# Nanobody substitutions at an ester cyclase interface

This site on an ester cyclase from Bacillales posed a mixed chemical problem: aromatic and aliphatic side chains lay among charged ones, across helices, strands and loops. A binder had to cover the nonpolar surface without stripping water from polar groups and leaving them unpaired. The binder here was a 119-residue nanobody, numbered sequentially rather than by an antibody scheme. All structures and binding effects were computed, not measured, and may be mistaken.

Target sequence: MSKRALVNRWFNEVFTKGDVNSLKEITAPDFVSHVPDHDFKGHDAFIKEFMEWYRKVFIDDEWTIDDYLEIDNKSVVRYTGYMTYKGGWFDIPSTDQRVKETGMMIIRFENGLIKEMWCEMSDLNLMHQLRPFN

Starting binder: EVKLVESGGGLVQPGGSLRLSCAASGFIFSDYIMGWYRQTPGKQRDLVADIVTEDLTRYGDSVKGRFTISRDNTKNTVYLQMNSLKPEDTAVYYCARGRIMIFSDKRYWGQGTQVTVSS

A model of the two together, with the target as the first chain:
Amino acid sequence: MSKRALVNRWFNEVFTKGDVNSLKEITAPDFVSHVPDHDFKGHDAFIKEFMEWYRKVFIDDEWTIDDYLEIDNKSVVRYTGYMTYKGGWFDIPSTDQRVKETGMMIIRFENGLIKEMWCEMSDLNLMHQLRPFN
Amino acid sequence: EVKLVESGGGLVQPGGSLRLSCAASGFIFSDYIMGWYRQTPGKQRDLVADIVTEDLTRYGDSVKGRFTISRDNTKNTVYLQMNSLKPEDTAVYYCARGRIMIFSDKRYWGQGTQVTVSS
């Protein structure tokens, strides 16, 4: 499976569908996802610490890959996401707000699987969309 | 090493005032939501106030109009001004740090400072 096809499945199956089997098929058993100040190490950590929490908080994700670059064993992805907020993040109440998230990832591949990723995203701007200014 | 050190707690009479301070170190202070929570024995920690910027603050219903949260990013310090104190405000007050991330709302907690409001 091409690197681009693995990236497409990451967004469309792991995020949009919350599909744990797809996560296990496209990532190494010991894959690491680096986010600011935290690492998700392996499948169990990513499922329990992120995927289960995320599906309670956000639904109906729509993801667009805005730019895609590929060199050697890595991809660089710039993306935009829209999702519906259902509540639970810092106790912010839900009014079914439709919110926008943007970000970038560097993804390292090994043996035809996602092995490591570095993620940076627009979470402060997401917080501003959910909380009124005083 | 991340450190949050609360100070300013103590004993005060009903109607009195206290100002809590939380000195932060070991992280880029301006990148985080900072807050104050309080806990009485046998209960979970309840939000008192949190602050992203001076224009983006939030208060618990029972403290609105009486308490004011502020932060000084040059001193890496978050403050809670508590006015018109009531016996019901008696609790351990915890400073909290939260990274603003879509992946989690996990907090790092200080050790707490006791506030007691009684005659």

## 1. p.Thr57Ile

Thr57, in the binder's CDR2, hydrogen-bonded to target Asn134. Carrying p.Thr57Ile, the binder was predicted to match the starting design, which was retained. Isoleucine only grazed target Phe133 and Asn134, and binder Asp55 lost a backbone bond to Asn134. These bonds to the target's last residue probably contributed little.

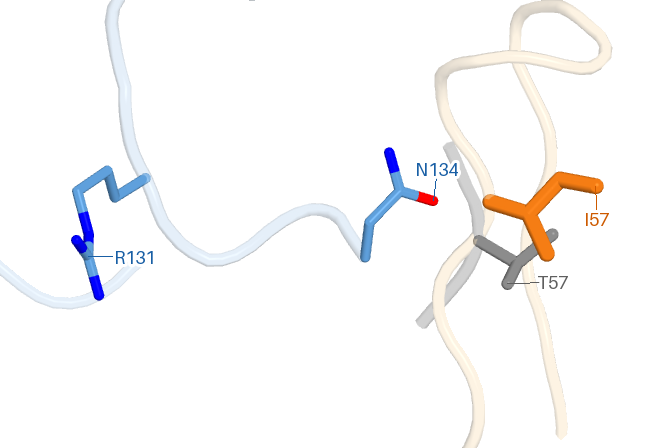
p.Thr57Ile beside target Arg131 and Asn134, with the old side chain gray, the new one orange and target residues blue. These views use one predicted model apiece and draw its polar contacts as dashes; only those that persist from model to model count as bonds in the text.

## 2. p.Asp50Ser, p.Ile102Gln, p.Ser104Ile

Asp50 in CDR2 formed a salt bridge with target Arg131. In CDR3, Ile102 lay against target Tyr54, Phe58, Asp123 and Leu126, while Ser104 made a backbone hydrogen bond to target Trp89. Weaker binding was computed for these substitutions, and they were dropped. No reliable pose emerged; a lost charge pair and an amide in nonpolar surroundings were both plausible costs.

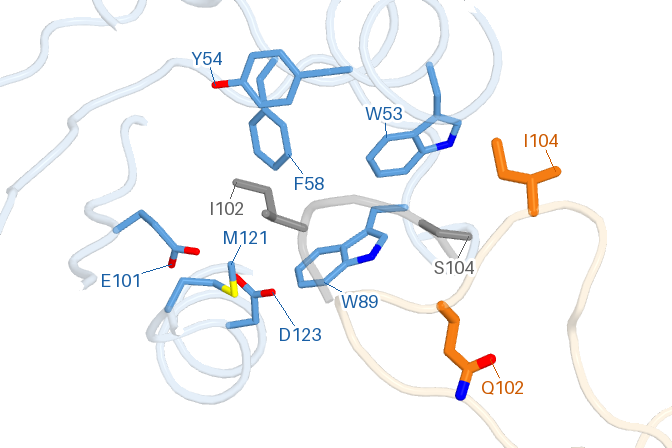
p.Ile102Gln and p.Ser104Ile overlaid on the earlier pose, with target Tyr54, Phe58 and Trp89.

## 3. p.Arg99Pro

Arg99 in CDR3 formed a salt bridge with target Asp37. With proline included, the binder was expected to track the starting design closely, so arginine stayed. Proline rested against target Trp89 and Phe90, while binder Ile100 lost some packing. The new nonpolar contact may have offset the losses.

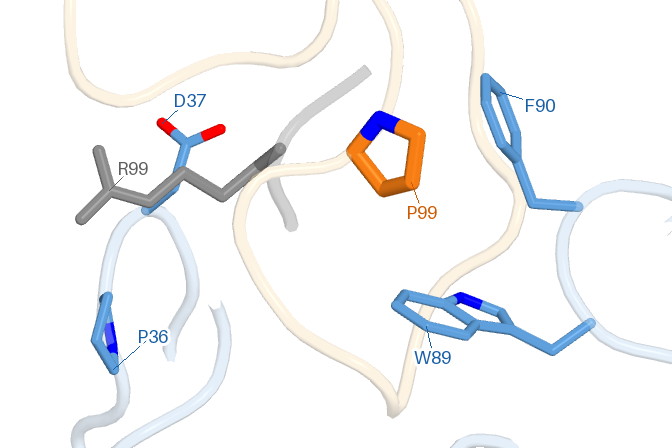
p.Arg99Pro with target Pro36, Asp37, Trp89 and Phe90.

## 4. p.Tyr32Phe, p.Ile100Met, p.Met101Tyr

Tyr32 in CDR1 hydrogen-bonded to target Asp37. In CDR3, Ile100 contacted target Trp89, Asp123, Leu124 and Met127, and Met101 touched target Pro36. For predicted binding, the combination was detrimental and was set aside. Its pose was uncertain, but removing the hydroxyl or crowding CDR3 could have been responsible.

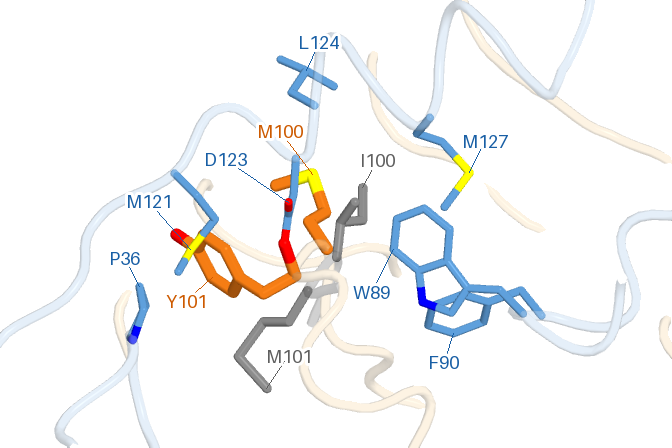
p.Met101Tyr and p.Ile100Met with target Pro36, Trp89 and Met127.

## 5. p.Asp105Tyr

Asp105 in CDR3 lay against target Trp89 and Phe90 and hydrogen-bonded to the latter's backbone. With tyrosine, modelled binding came out weaker than for the starting design, so aspartate remained. The new contacts were unresolved, though a bulky ring may have fitted poorly against this target loop.

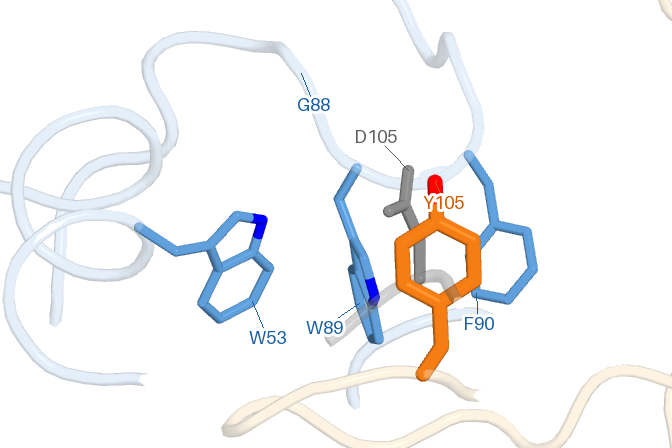
p.Asp105Tyr with target Trp53, Trp89 and Phe90.

## 6. p.Asp50Glu

This substitution lengthened the binder's acidic partner for target Arg131 by one methylene. Once it was made, the binder was predicted to grip more loosely, and it was not kept. No dependable pose was obtained. Since the charge was preserved, the salt bridge probably depended on reach and geometry too.

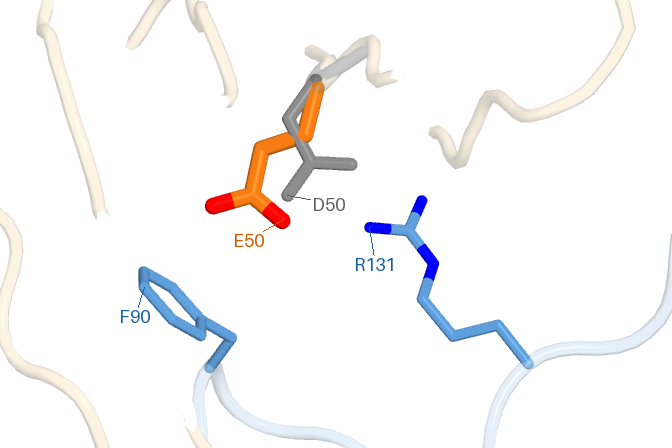
p.Asp50Glu overlaid on the earlier pose, with target Phe90 and Arg131.

## 7. p.Ile33Tyr, p.Asp50Glu, p.Ile102Thr

Ile33 in CDR1 touched target Phe90, binder Asp50 paired with target Arg131, and binder Ile102 occupied a largely nonpolar patch. Carrying all three substitutions, the binder formed a weaker predicted interaction, and the starting design stood. The variant could not be placed confidently. Glutamate had already been unfavorable alone, leaving the other two effects unknown.

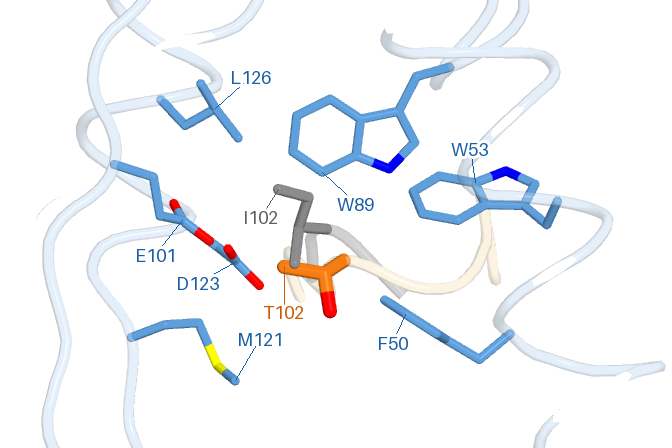
p.Ile102Thr with target Phe50, Trp53, Asp123 and Leu126.

## 8. p.Arg99Ala, p.Ile100Val, p.Asp105Asn

Binder Arg99 paired with target Asp37, while binder Ile100 and Asp105 both touched target Trp89. The calculation gave weaker binding for this set, which was discarded. With no trustworthy pose, the effect of shorter side chains could not be separated from that of removing charges.

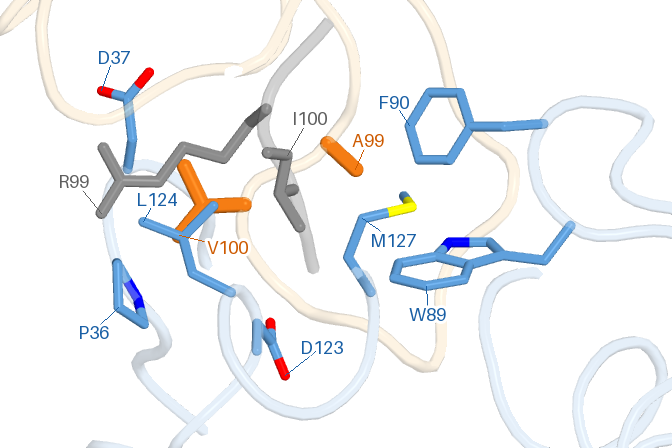
p.Ile100Val and p.Arg99Ala with target Asp37, Trp89 and Leu124.

## 9. p.Arg99Tyr, p.Ile100Val, p.Met101Ser

In this CDR3 stretch, Arg99 paired with target Asp37, Ile100 lay between target Trp89 and the helix bearing Leu124, and Met101 touched target Pro36. For predicted binding, the substitutions were strongly beneficial, giving a new best design so far.

Binder Tyr99 lay against target Pro36 and Asp37, Val100 kept isoleucine's partners, and Ser101 preserved the backbone bond to target Trp89. Binder Tyr32 and Asp105 gained packing against target Asp37 and Trp53, respectively. A ring covering Pro36, with smaller neighbors, may have let CDR3 settle more closely, but no single substitution could be credited.

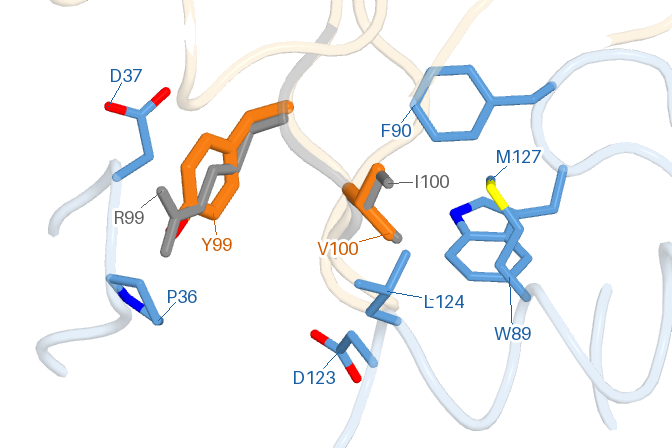
p.Ile100Val and p.Arg99Tyr with target Pro36, Asp37 and Trp89.

## 10. p.Ile33Leu

Binder Ile33 rested against target Phe90. With leucine, computed binding came out stronger than for design 9, and the substitution was carried forward. Leu33 contacted target Met127 instead. Moving the branch point outward probably suited the shape of this helical surface while preserving hydrophobicity.

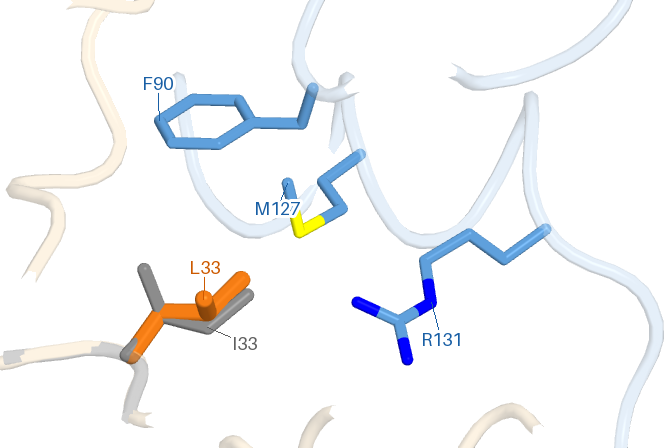
p.Ile33Leu with target Phe90, Met127 and Arg131.

## 11. p.Leu33Asp, p.Tyr99Leu

Binder Leu33 touched target Met127, and binder Tyr99 covered target Pro36 and Asp37. Once both were replaced, the predicted grip was far looser than for design 10, and the pair was rejected. The pose was unresolved. Burying a carboxylate beside methionine would likely be costly, although losing the ring may also have mattered.

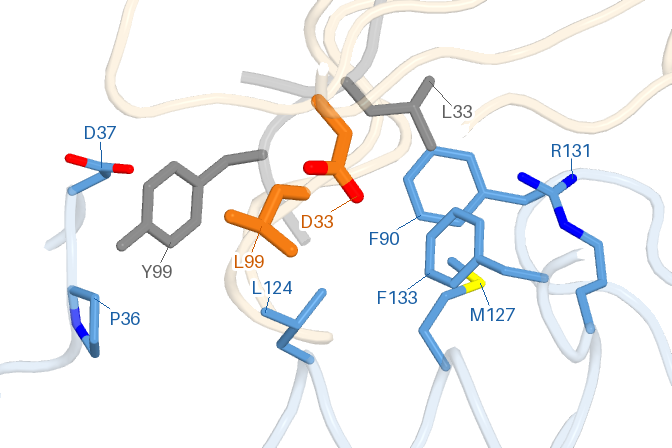
p.Tyr99Leu and p.Leu33Asp with target Pro36, Asp37 and Met127.

## 12. p.Asp105Trp

Binder Asp105 now contacted target Trp53, Trp89 and Phe90. Carrying tryptophan there, the binder formed a far weaker modelled interaction than the best design so far, so aspartate stayed. The indole lay against target Glu49 and Trp53, with a hydrogen bond to the Glu49 backbone, but left Trp89 and Phe90. Binder Ile102 also lost packing. The new helix contacts apparently could not replace those given up.

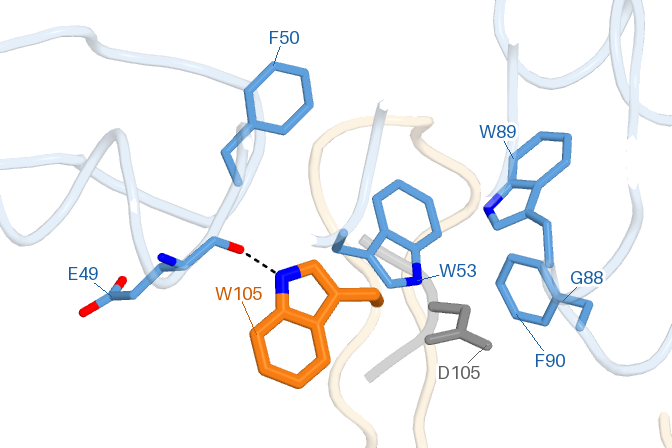
p.Asp105Trp with target Glu49, Trp53, Trp89 and Phe90.

## 13. p.Arg58Gln, p.Ile102Tyr, p.Phe103Tyr

Arg58 in CDR2 hydrogen-bonded to the target backbone at Phe90 and Asp91, close to positively charged target Arg131. Binder Ile102 touched target Tyr54 and Phe58, and binder Phe103 sat among target Val35, Phe40, Phe50 and Met121. With these substitutions included, the binder was expected to underperform design 10, and none was kept.

Gln58 retained the bond to target Phe90, Tyr102 additionally reached target Trp63 and Met121, and Tyr103 kept phenylalanine's partners. The contacts did not explain the decline, though burying hydroxyls was a possible cost.

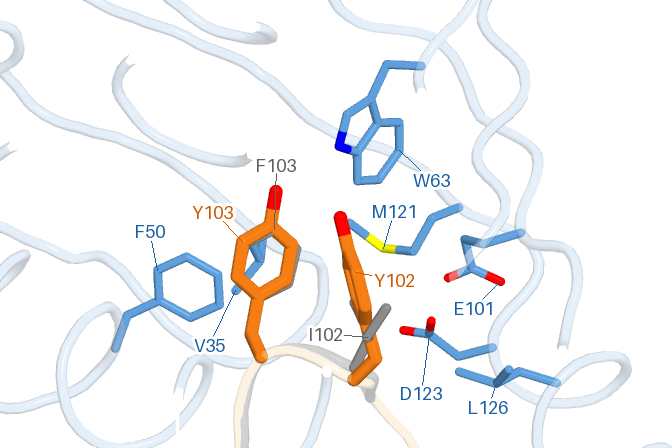
p.Ile102Tyr and p.Phe103Tyr with target Val35, Phe50, Trp63 and Met121.

## 14. p.Arg58Gly, p.Ser101Thr

Binder Arg58 still lay against target Arg131, and binder Ser101 made only a backbone bond to target Trp89. The pair was beneficial for predicted binding and became part of the best design so far.

Thr101 kept that bond and added one to target Asp123. Gly58 gave up arginine's hydrogen bonds and scarcely reached target Arg131, while binder Leu33, Leu47 and Asp55 gained contact with target Phe90, Asp91 and Phe133, respectively. Relief of charge repulsion, the added bond or both could have explained the gain.

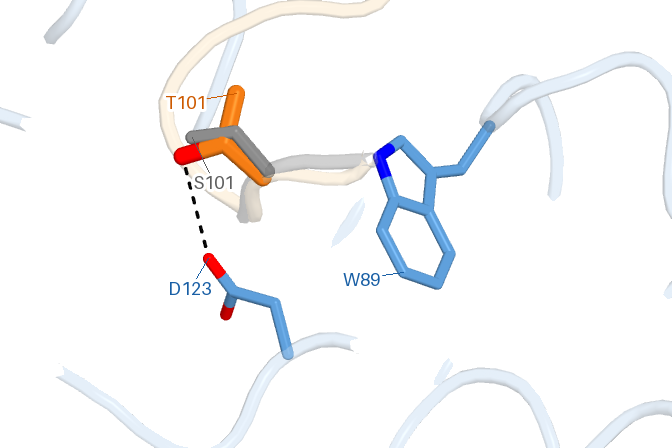
p.Ser101Thr with target Trp89 and Asp123.

## 15. p.Thr57Ile

In design 14, binder Thr57 only brushed target Arg131 and Asn134. With isoleucine, predicted binding came out about equal, and threonine was retained. Ile57 made marginal contact with target Arg131, again suggesting a tolerant position at the interface's edge.

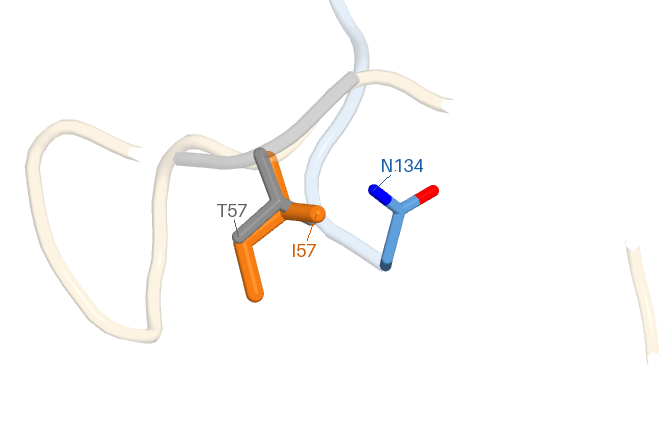
p.Thr57Ile with target Asn134.

## 16. p.Asp105Gly

Binder Asp105 lay against target Trp53, Trp89 and Phe90, by now without its hydrogen bond. Once its side chain was removed, the binder was predicted to hold far more loosely, so design 14 stood. No pose could be assigned with confidence. Lost packing and a more flexible CDR3 were plausible causes.

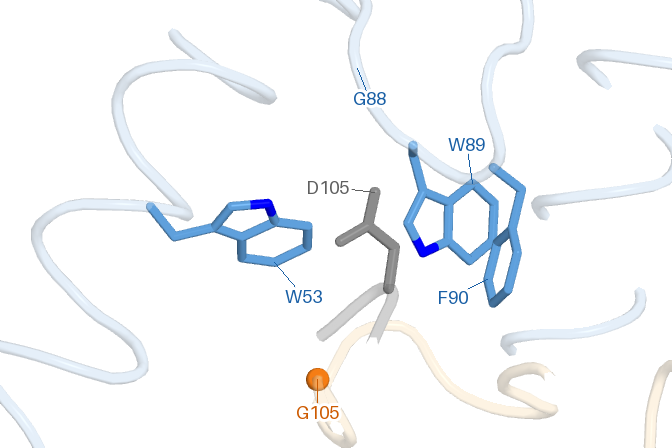
p.Asp105Gly overlaid on the earlier pose, with target Trp53, Trp89 and Phe90.

## 17. p.Asp55Glu

Asp55 in CDR2 touched target Phe133. Carrying glutamate, the binder roughly matched the best design so far in computed binding, and the substitution was not adopted. Glu55 merely skimmed target Phe133 and Asn134, where the end of the chain probably left room for either acid.

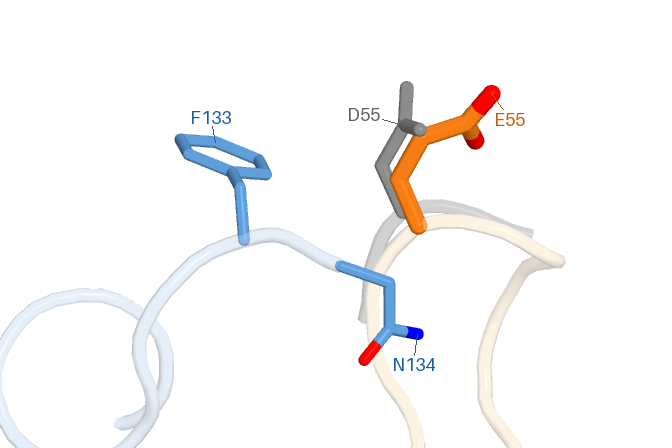
p.Asp55Glu with target Phe133 and Asn134.

## 18. p.Leu33Ile, p.Leu56Asp

Binder Leu33 contacted target Phe90 and Met127, while Leu56 in CDR2 covered target Met127, His128 and Arg131. Much weaker binding was computed for this pair, and it was dropped.

Ile33 kept both partners. Asp56 hydrogen-bonded to target His128 and touched Phe133 but left Met127 and Arg131, and binder framework residues Tyr37 and Leu47 lost contact with target Asp91. Losing nonpolar cover on the helix was a likely cost, although isoleucine at binder position 33 had also ranked below leucine earlier.

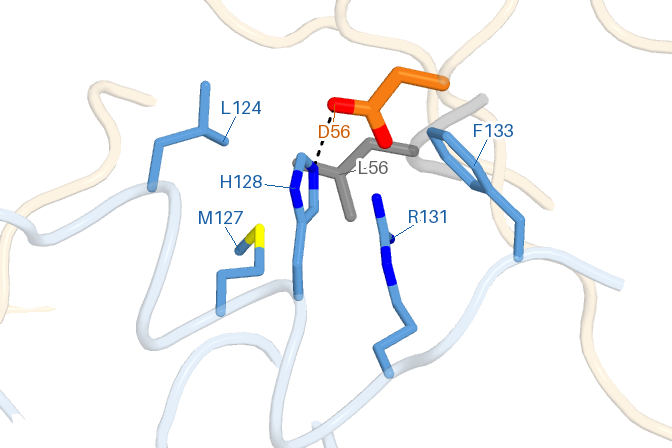
p.Leu56Asp with target Met127, His128, Arg131 and Phe133.

## The best design and what the target favored

Design 14 ranked best overall, with far stronger predicted binding than the start and a confidently modelled interface. It carried p.Ile33Leu, p.Arg58Gly, p.Arg99Tyr, p.Ile100Val and p.Met101Thr.

Final binder: EVKLVESGGGLVQPGGSLRLSCAASGFIFSDYLMGWYRQTPGKQRDLVADIVTEDLTGYGDSVKGRFTISRDNTKNTVYLQMNSLKPEDTAVYYCARGYVTIFSDKRYWGQGTQVTVSS

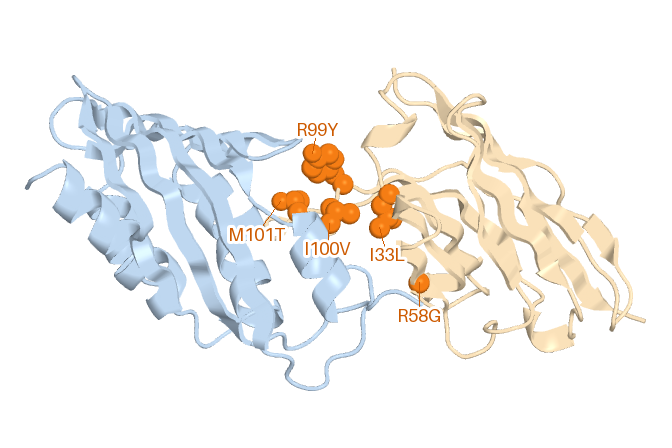
The final complex, with the target pale blue, the binder pale orange and side chains differing from the start as orange spheres.

The predictions favored a CDR3 that combined nonpolar packing with backbone hydrogen bonds to target Trp89 and Asp123. An aromatic residue at binder position 99 covered target Pro36, compact side chains occupied 100 and 101, and hydrophobic Ile102 and Phe103 met the target's aromatic surface. These preferences came mostly from combined substitutions, as did those for leucine at 56 and glycine at 58.

Single substitutions supported binder Leu33 against target Met127, Asp50 opposite target Arg131, and Asp105 beside target Trp89 and Phe90, whereas binder positions 55 and 57 tolerated the replacements tried. The predictions argued against lengthening the acid at 50, placing a large ring or glycine at 105 and, less directly, introducing acids at 33 or 56 or polar groups at 102 and 103.